# A nanobody against a helical face of a J domain-containing protein

A tryptophan, with an arginine and a lysine one helical turn away, marked the site on the target, a J domain-containing protein. A nanobody directed at this surface was mutated in steps, each compared with the best design so far, called the reference. Every structure and binding effect described here was computed rather than measured.

Target sequence: MWCLQGDSSSPAGRDEVKERPNFGEIDAARKLLGLGEEATLEEIKGSYRRLSRKYHPDLCHEEKKACEEMMRKINWAYETLISYVRNYRFSFREEDVRRSDPEEPLRRFYRDWMWGKEAK

Starting nanobody: QVQLVESGGGVVQPGRSLRLSCAASGSLSGVFTMGWYRQAPGKQRELVASIIIGNGDTNYADSVKGRFTISRDNSKNTMYLQMNSLKPEDTAVYYCYAEKVIGQGLTPENLEYYWGQGTQVTVSS

Numbering is sequential along each chain and follows no antibody scheme. All mutations were in the binder.

## CDR3 and the hydrophobic patch

Step 1 changed G to Y at position 105 in CDR3, where the glycine made a backbone-to-backbone hydrogen bond with target K31. In the prediction, this appeared to compromise binding severely. No reliable pose emerged, perhaps because the loop needed glycine's small size or backbone freedom.

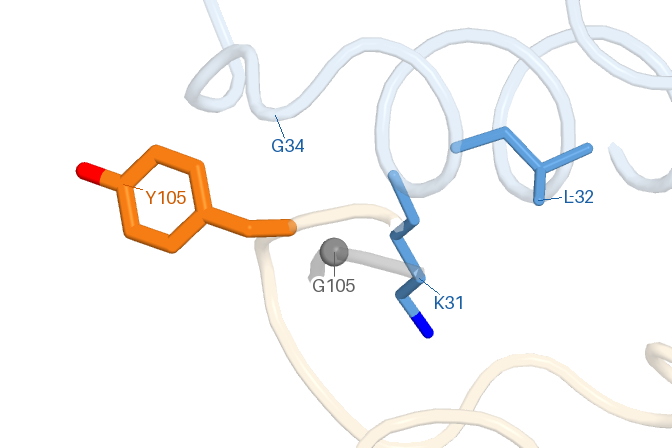
G to Y at position 105, with the old side chain gray, the new one orange, and target K31, L32 and G34 blue. Throughout, dashed lines are the polar contacts of just the one model drawn; the description keeps to bonds found in a majority of the models.

Step 2 combined I to F at position 52, L to A at position 106 and Y to D at position 113. In CDR2, I52 had rested against target R72 and W76. In CDR3, L106 had lain on target L32, M70 and I74, while Y113 grazed target K73. Swapped into the reference, the mutations boosted predicted binding and were carried forward.

F52 added contact with target K73, and D113 had no steady partner. A106 kept the leucine's contacts, reached target L51 and formed backbone hydrogen bonds with target L32 and Y55, suggesting that a smaller side chain let the loop settle closer. Binder L111 also gained target M70, although binder S50, N55 and D57 lost interactions. No single mutation could be credited.

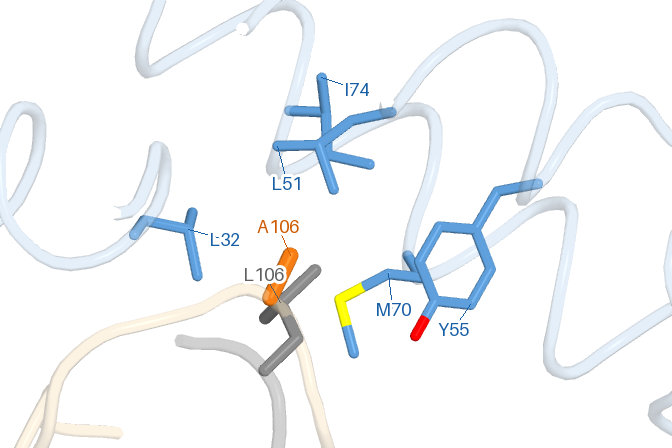
L to A at position 106, with target L32, L51, Y55, M70 and I74.

Step 3 paired G to A at position 103, which brushed target K31, with A to G at position 106, on the hydrophobic patch. Against the reference, modelled binding was weaker. The pose shifted and A103 still only brushed K31. G106 kept just its bond to target Y55, and binder L111 left target M70. New contacts from binder Q104 to target R30 and G34 apparently did not repay the lost packing.

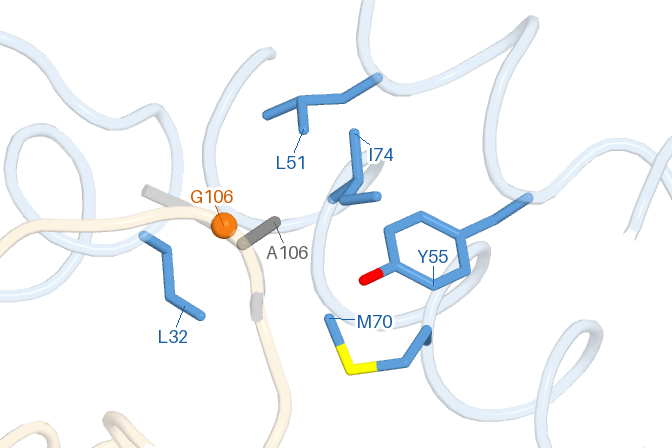
A to G at position 106, with target L32, L51, Y55, M70 and I74.

## Small residues in CDR2 and CDR3

Step 4 changed G to P at position 54, a CDR2 residue in faint contact with target E25. Were the binder to take on this proline, the expected result would be a large loss of binding. The complex could not be modelled confidently. Proline restricts the backbone and lacks an amide hydrogen, and either might have disturbed the loop.

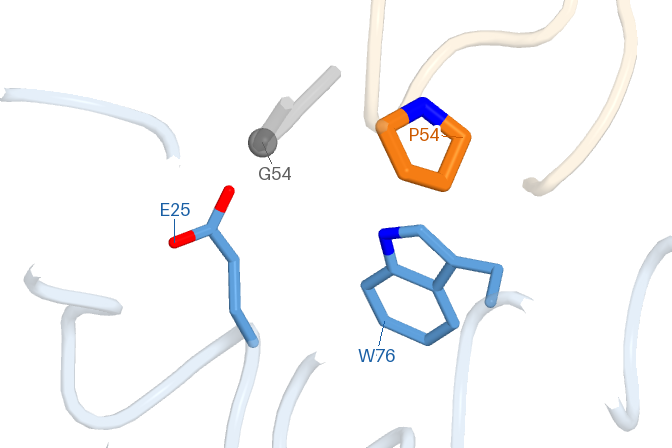
G to P at position 54, with target E25 and W76.

Step 5 made A to G at position 106 alone, where alanine touched target L32, L51, M70 and I74. By the calculation, this appeared to compromise binding. The backbone bonds to target L32 and Y55 survived but the packing vanished, which suggested that the methyl group itself contributed.

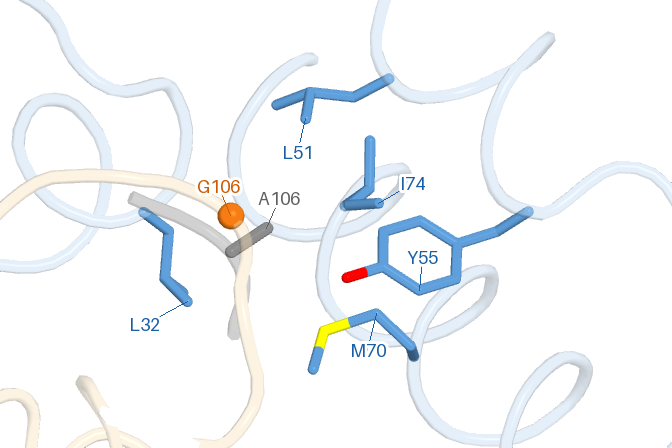
A to G at position 106, beside target L32, L51, Y55, M70 and I74.

## The helix bearing target M70, K73 and W76

Step 6 combined F to L at position 32 in CDR1, F to V at position 52 and L to F at position 111. F32 had touched target K73 and W76, F52 those two and R72, and L111 target M70 and K73. Introduced into the reference, the set sharply impaired predicted binding. No dependable pose was found. Removing both rings beside W76 was a plausible cause, but so was the added bulk at 111.

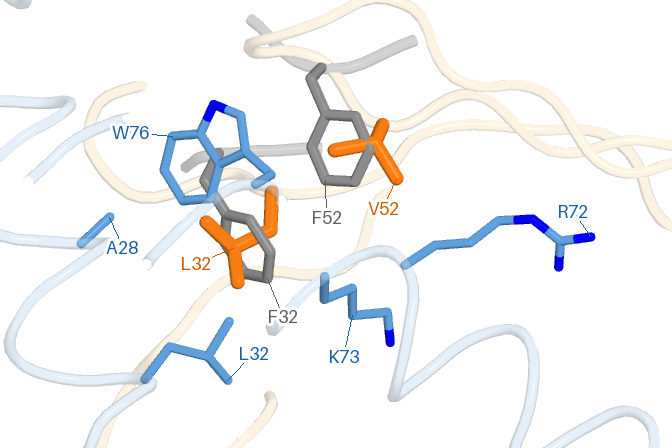
F to L at position 32 and F to V at position 52, with target A28, L32, R72, K73 and W76.

Step 7 made G to W at position 30, I to F at position 53 and L to E at position 111. G30 and I53 had skimmed target A28 and E25 respectively, while L111 leaned on target M70 and K73. Relative to the reference, computed binding was far weaker. With no trustworthy pose, crowding by the rings and a charge beside M70 remained only possible explanations.

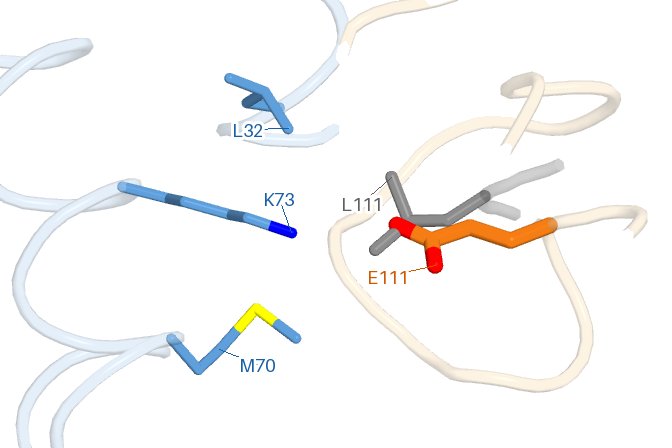
L to E at position 111, with target L32, M70 and K73.

Step 8 joined F to V at position 52, against target R72, K73 and W76, with G to D at position 103, at the fringe of target K31. Were the binder to adopt both, a large loss of binding would be expected. The variant had no convincing placement. Valine may have been too short, or aspartate may have strained CDR3.

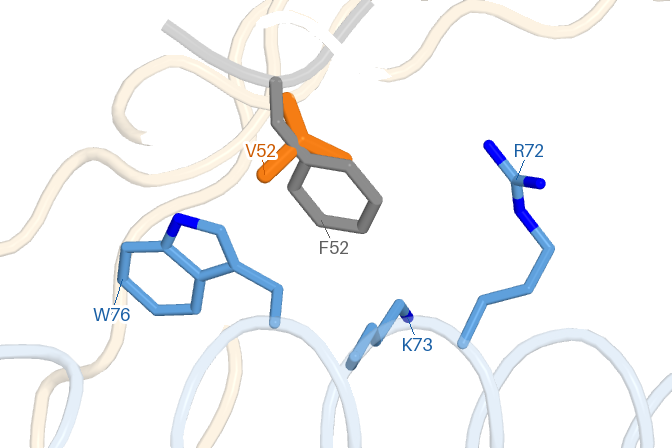
F to V at position 52, with target R72, K73 and W76.

Step 9 changed F to W at position 52, enlarging the ring that lay on target R72, K73 and W76. In the model, this appeared to weaken binding. W52 kept those partners, and binder I53 and G54 gained backbone bonds to target W76 and E25 respectively, but binder N59 lost target R72. The larger ring may have displaced its neighbour.

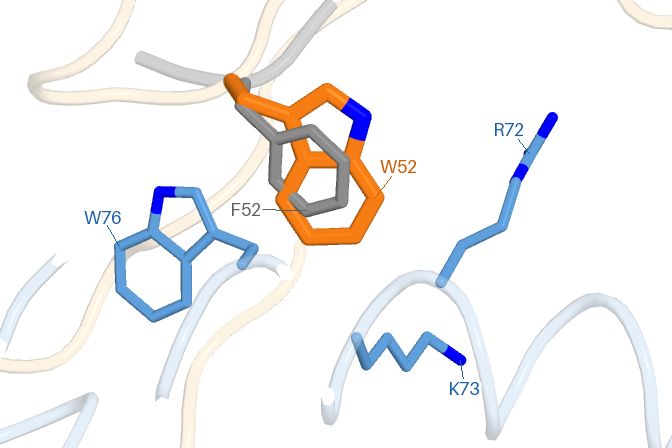
F to W at position 52, with target R72, K73 and W76.

Step 10 paired N to Q at position 59, which rested on target R72, with L to Q at position 111, which rested on target M70 and K73. Placed in the reference, the pair greatly impaired predicted binding. Yet Q59 added a hydrogen bond to R72, and Q111 bonded to K73 and touched target L32. Losing the M70 contact may have mattered, but the contacts did not explain so large a drop.

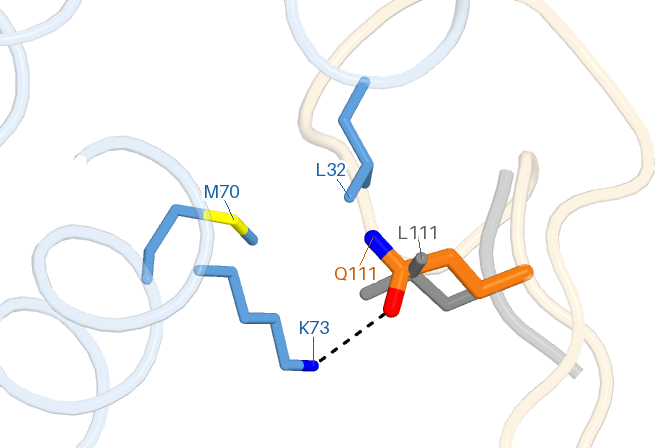
L to Q at position 111, with target L32, M70 and K73.

Step 11 changed F to M at position 52, again facing target R72, K73 and W76. Compared with the reference, predicted binding was about equivalent, and phenylalanine stayed. Methionine reached the same residues, while binder I53 gained contacts with target E25 and W76. A long, flexible nonpolar chain could apparently stand in for the ring.

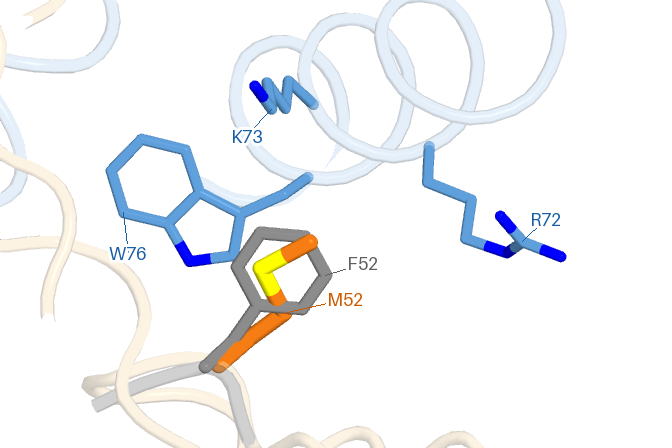
F to M at position 52, with target R72, K73 and W76.

## The edges at target G34 and E25

Step 12 changed Q to I at position 104 in CDR3, where glutamine hydrogen-bonded to the backbone of target L35. Were the binder to take on isoleucine, the predicted result would be improved binding, so this variant became the reference. I104 lay against target K31 and G34, and binder N55 gained a hydrogen bond to target E79. Covering the lysine's hydrocarbon stem may have been worth more than a bond for which water competed.

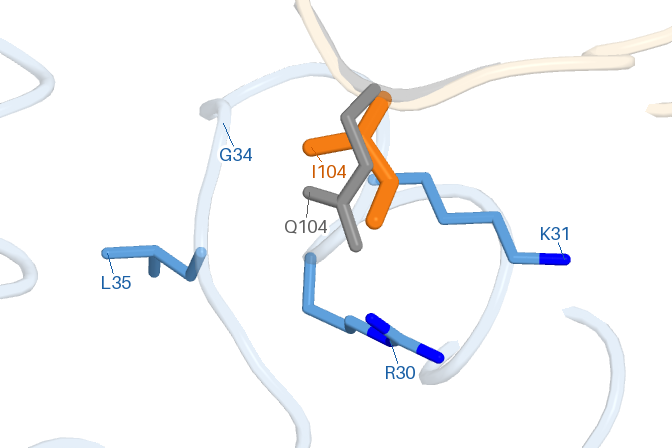
Q to I at position 104, with target R30, K31, G34 and L35.

Step 13 combined I to W at position 53, G to A at position 54 and G to I at position 103. I53 had grazed target E25 and W76, the G54 backbone had bonded to E25, and G103 had brushed target K31. As computed, the set appeared to compromise binding severely. No credible pose remained, possibly because the loops could not accommodate the extra bulk.

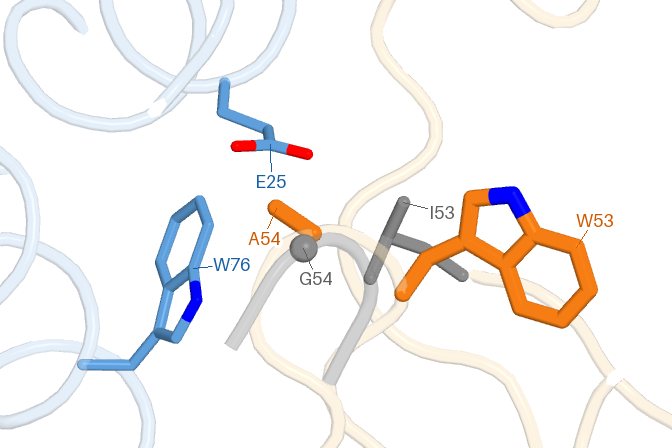
G to A at position 54 and I to W at position 53, laid onto the reference pose, with target E25 and W76.

Step 14 repeated G to P at position 54, whose backbone now bonded to target E25. Swapped into this reference, proline greatly impaired predicted binding. Again no reliable pose emerged, consistent with a need for glycine's flexibility or amide hydrogen.

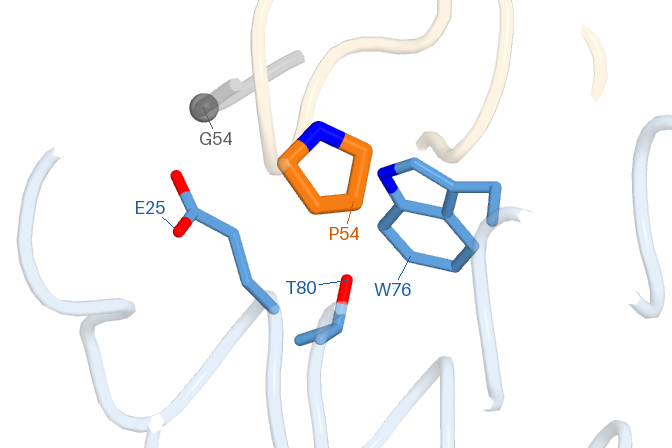
G to P at position 54, laid onto the reference pose, with target E25, W76 and T80.

Step 15 paired I to S at position 53, which scarcely met target E25 and W76, with D to Y at position 113, which had no lasting contact. Against the reference, modelled binding was stronger, and both mutations were kept. S53 nestled against E25 and hydrogen-bonded to it, while its backbone bonded to W76. The restored Y113 bonded to target K73, against which binder E99 now also packed. Each hydroxyl plausibly suited its charged partner, but their contributions were not separated.

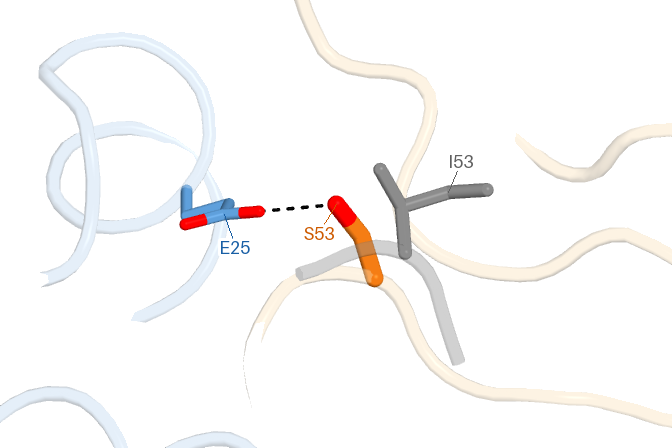
I to S at position 53, with target E25.

## The flanks at target A28 and M70

Step 16 changed G to Y at position 30 in CDR1, which lightly touched target A28. Were the binder to carry this tyrosine, the expected result would be a large loss of binding. Y30 lay on target D27 and A28 and bonded to D27, but the pose shifted and binder S53 lost its hold on target E25 and W76. The ring seemed to gain contacts at CDR2's expense.

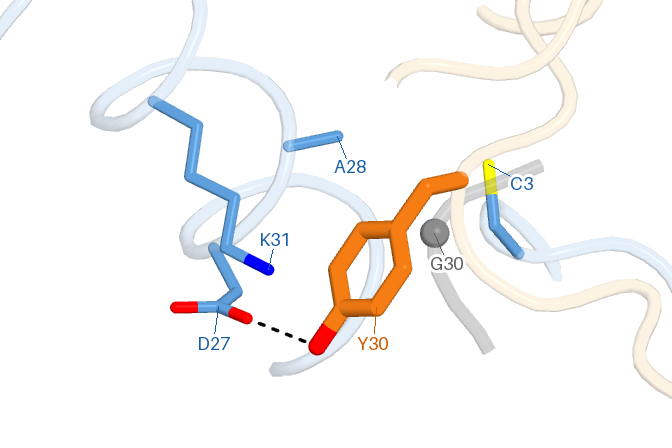
G to Y at position 30, with target C3, D27, A28 and K31.

Step 17 changed L to Y at position 111, where leucine sat against target M70. In the prediction, this appeared to compromise binding severely. Y111 kept M70 and reached target L32, but binder A106 lost its backbone bond to L32. Binder N55 also lost its bond to target E79, and binder E99 its packing on target K73. The ring may have wedged the surfaces apart.

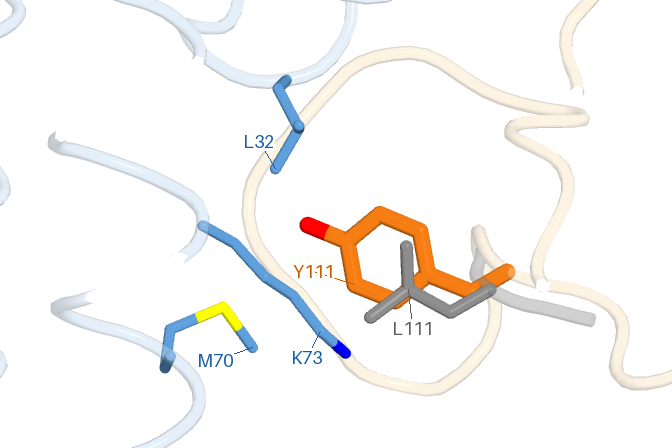
L to Y at position 111, with target L32, M70 and K73.

## The interface as a whole

The best design came from step 15 and differed from the start by F52, S53, I104 and A106. It was predicted to bind far better than the starting nanobody, with moderate confidence in the modelled interface.

Final nanobody: QVQLVESGGGVVQPGRSLRLSCAASGSLSGVFTMGWYRQAPGKQRELVASIFSGNGDTNYADSVKGRFTISRDNSKNTMYLQMNSLKPEDTAVYYCYAEKVIGIGATPENLEYYWGQGTQVTVSS

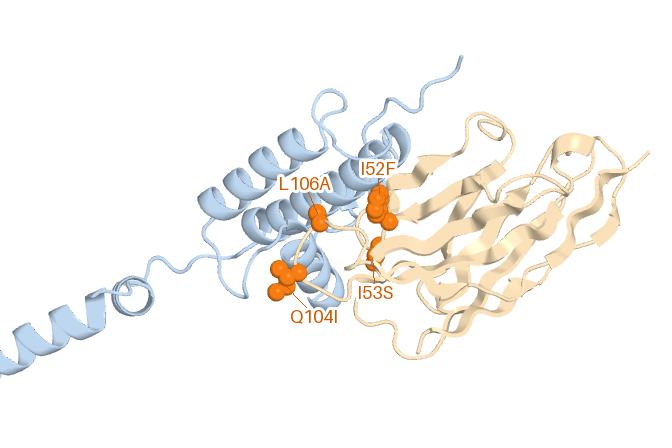
The final complex, with the target pale blue, the binder pale orange and the side chains that differ from the start as orange spheres.

The predictions favored nonpolar cover around target K73 and W76, supplied by binder F32 and by phenylalanine or methionine, rather than tryptophan, at position 52. In CDR3 they favored a close backbone approach to target K31, L32 and Y55, with glycine at 105 and alanine at 106, flanked by aliphatic V101, I104 and L111. Polar partners completed the preferred design: binder S53 and G54 for target E25, binder N55 for target E79, and binder E99 and Y113 for target K73.

The predictions disfavored tyrosine at binder positions 30, 105 and 111, proline at 54 and glycine at 106. Every variant that replaced L111 or placed valine at 52 fared far worse, although most carried other mutations too. New contacts were a poor guide to predicted binding when they came at the cost of the existing fit.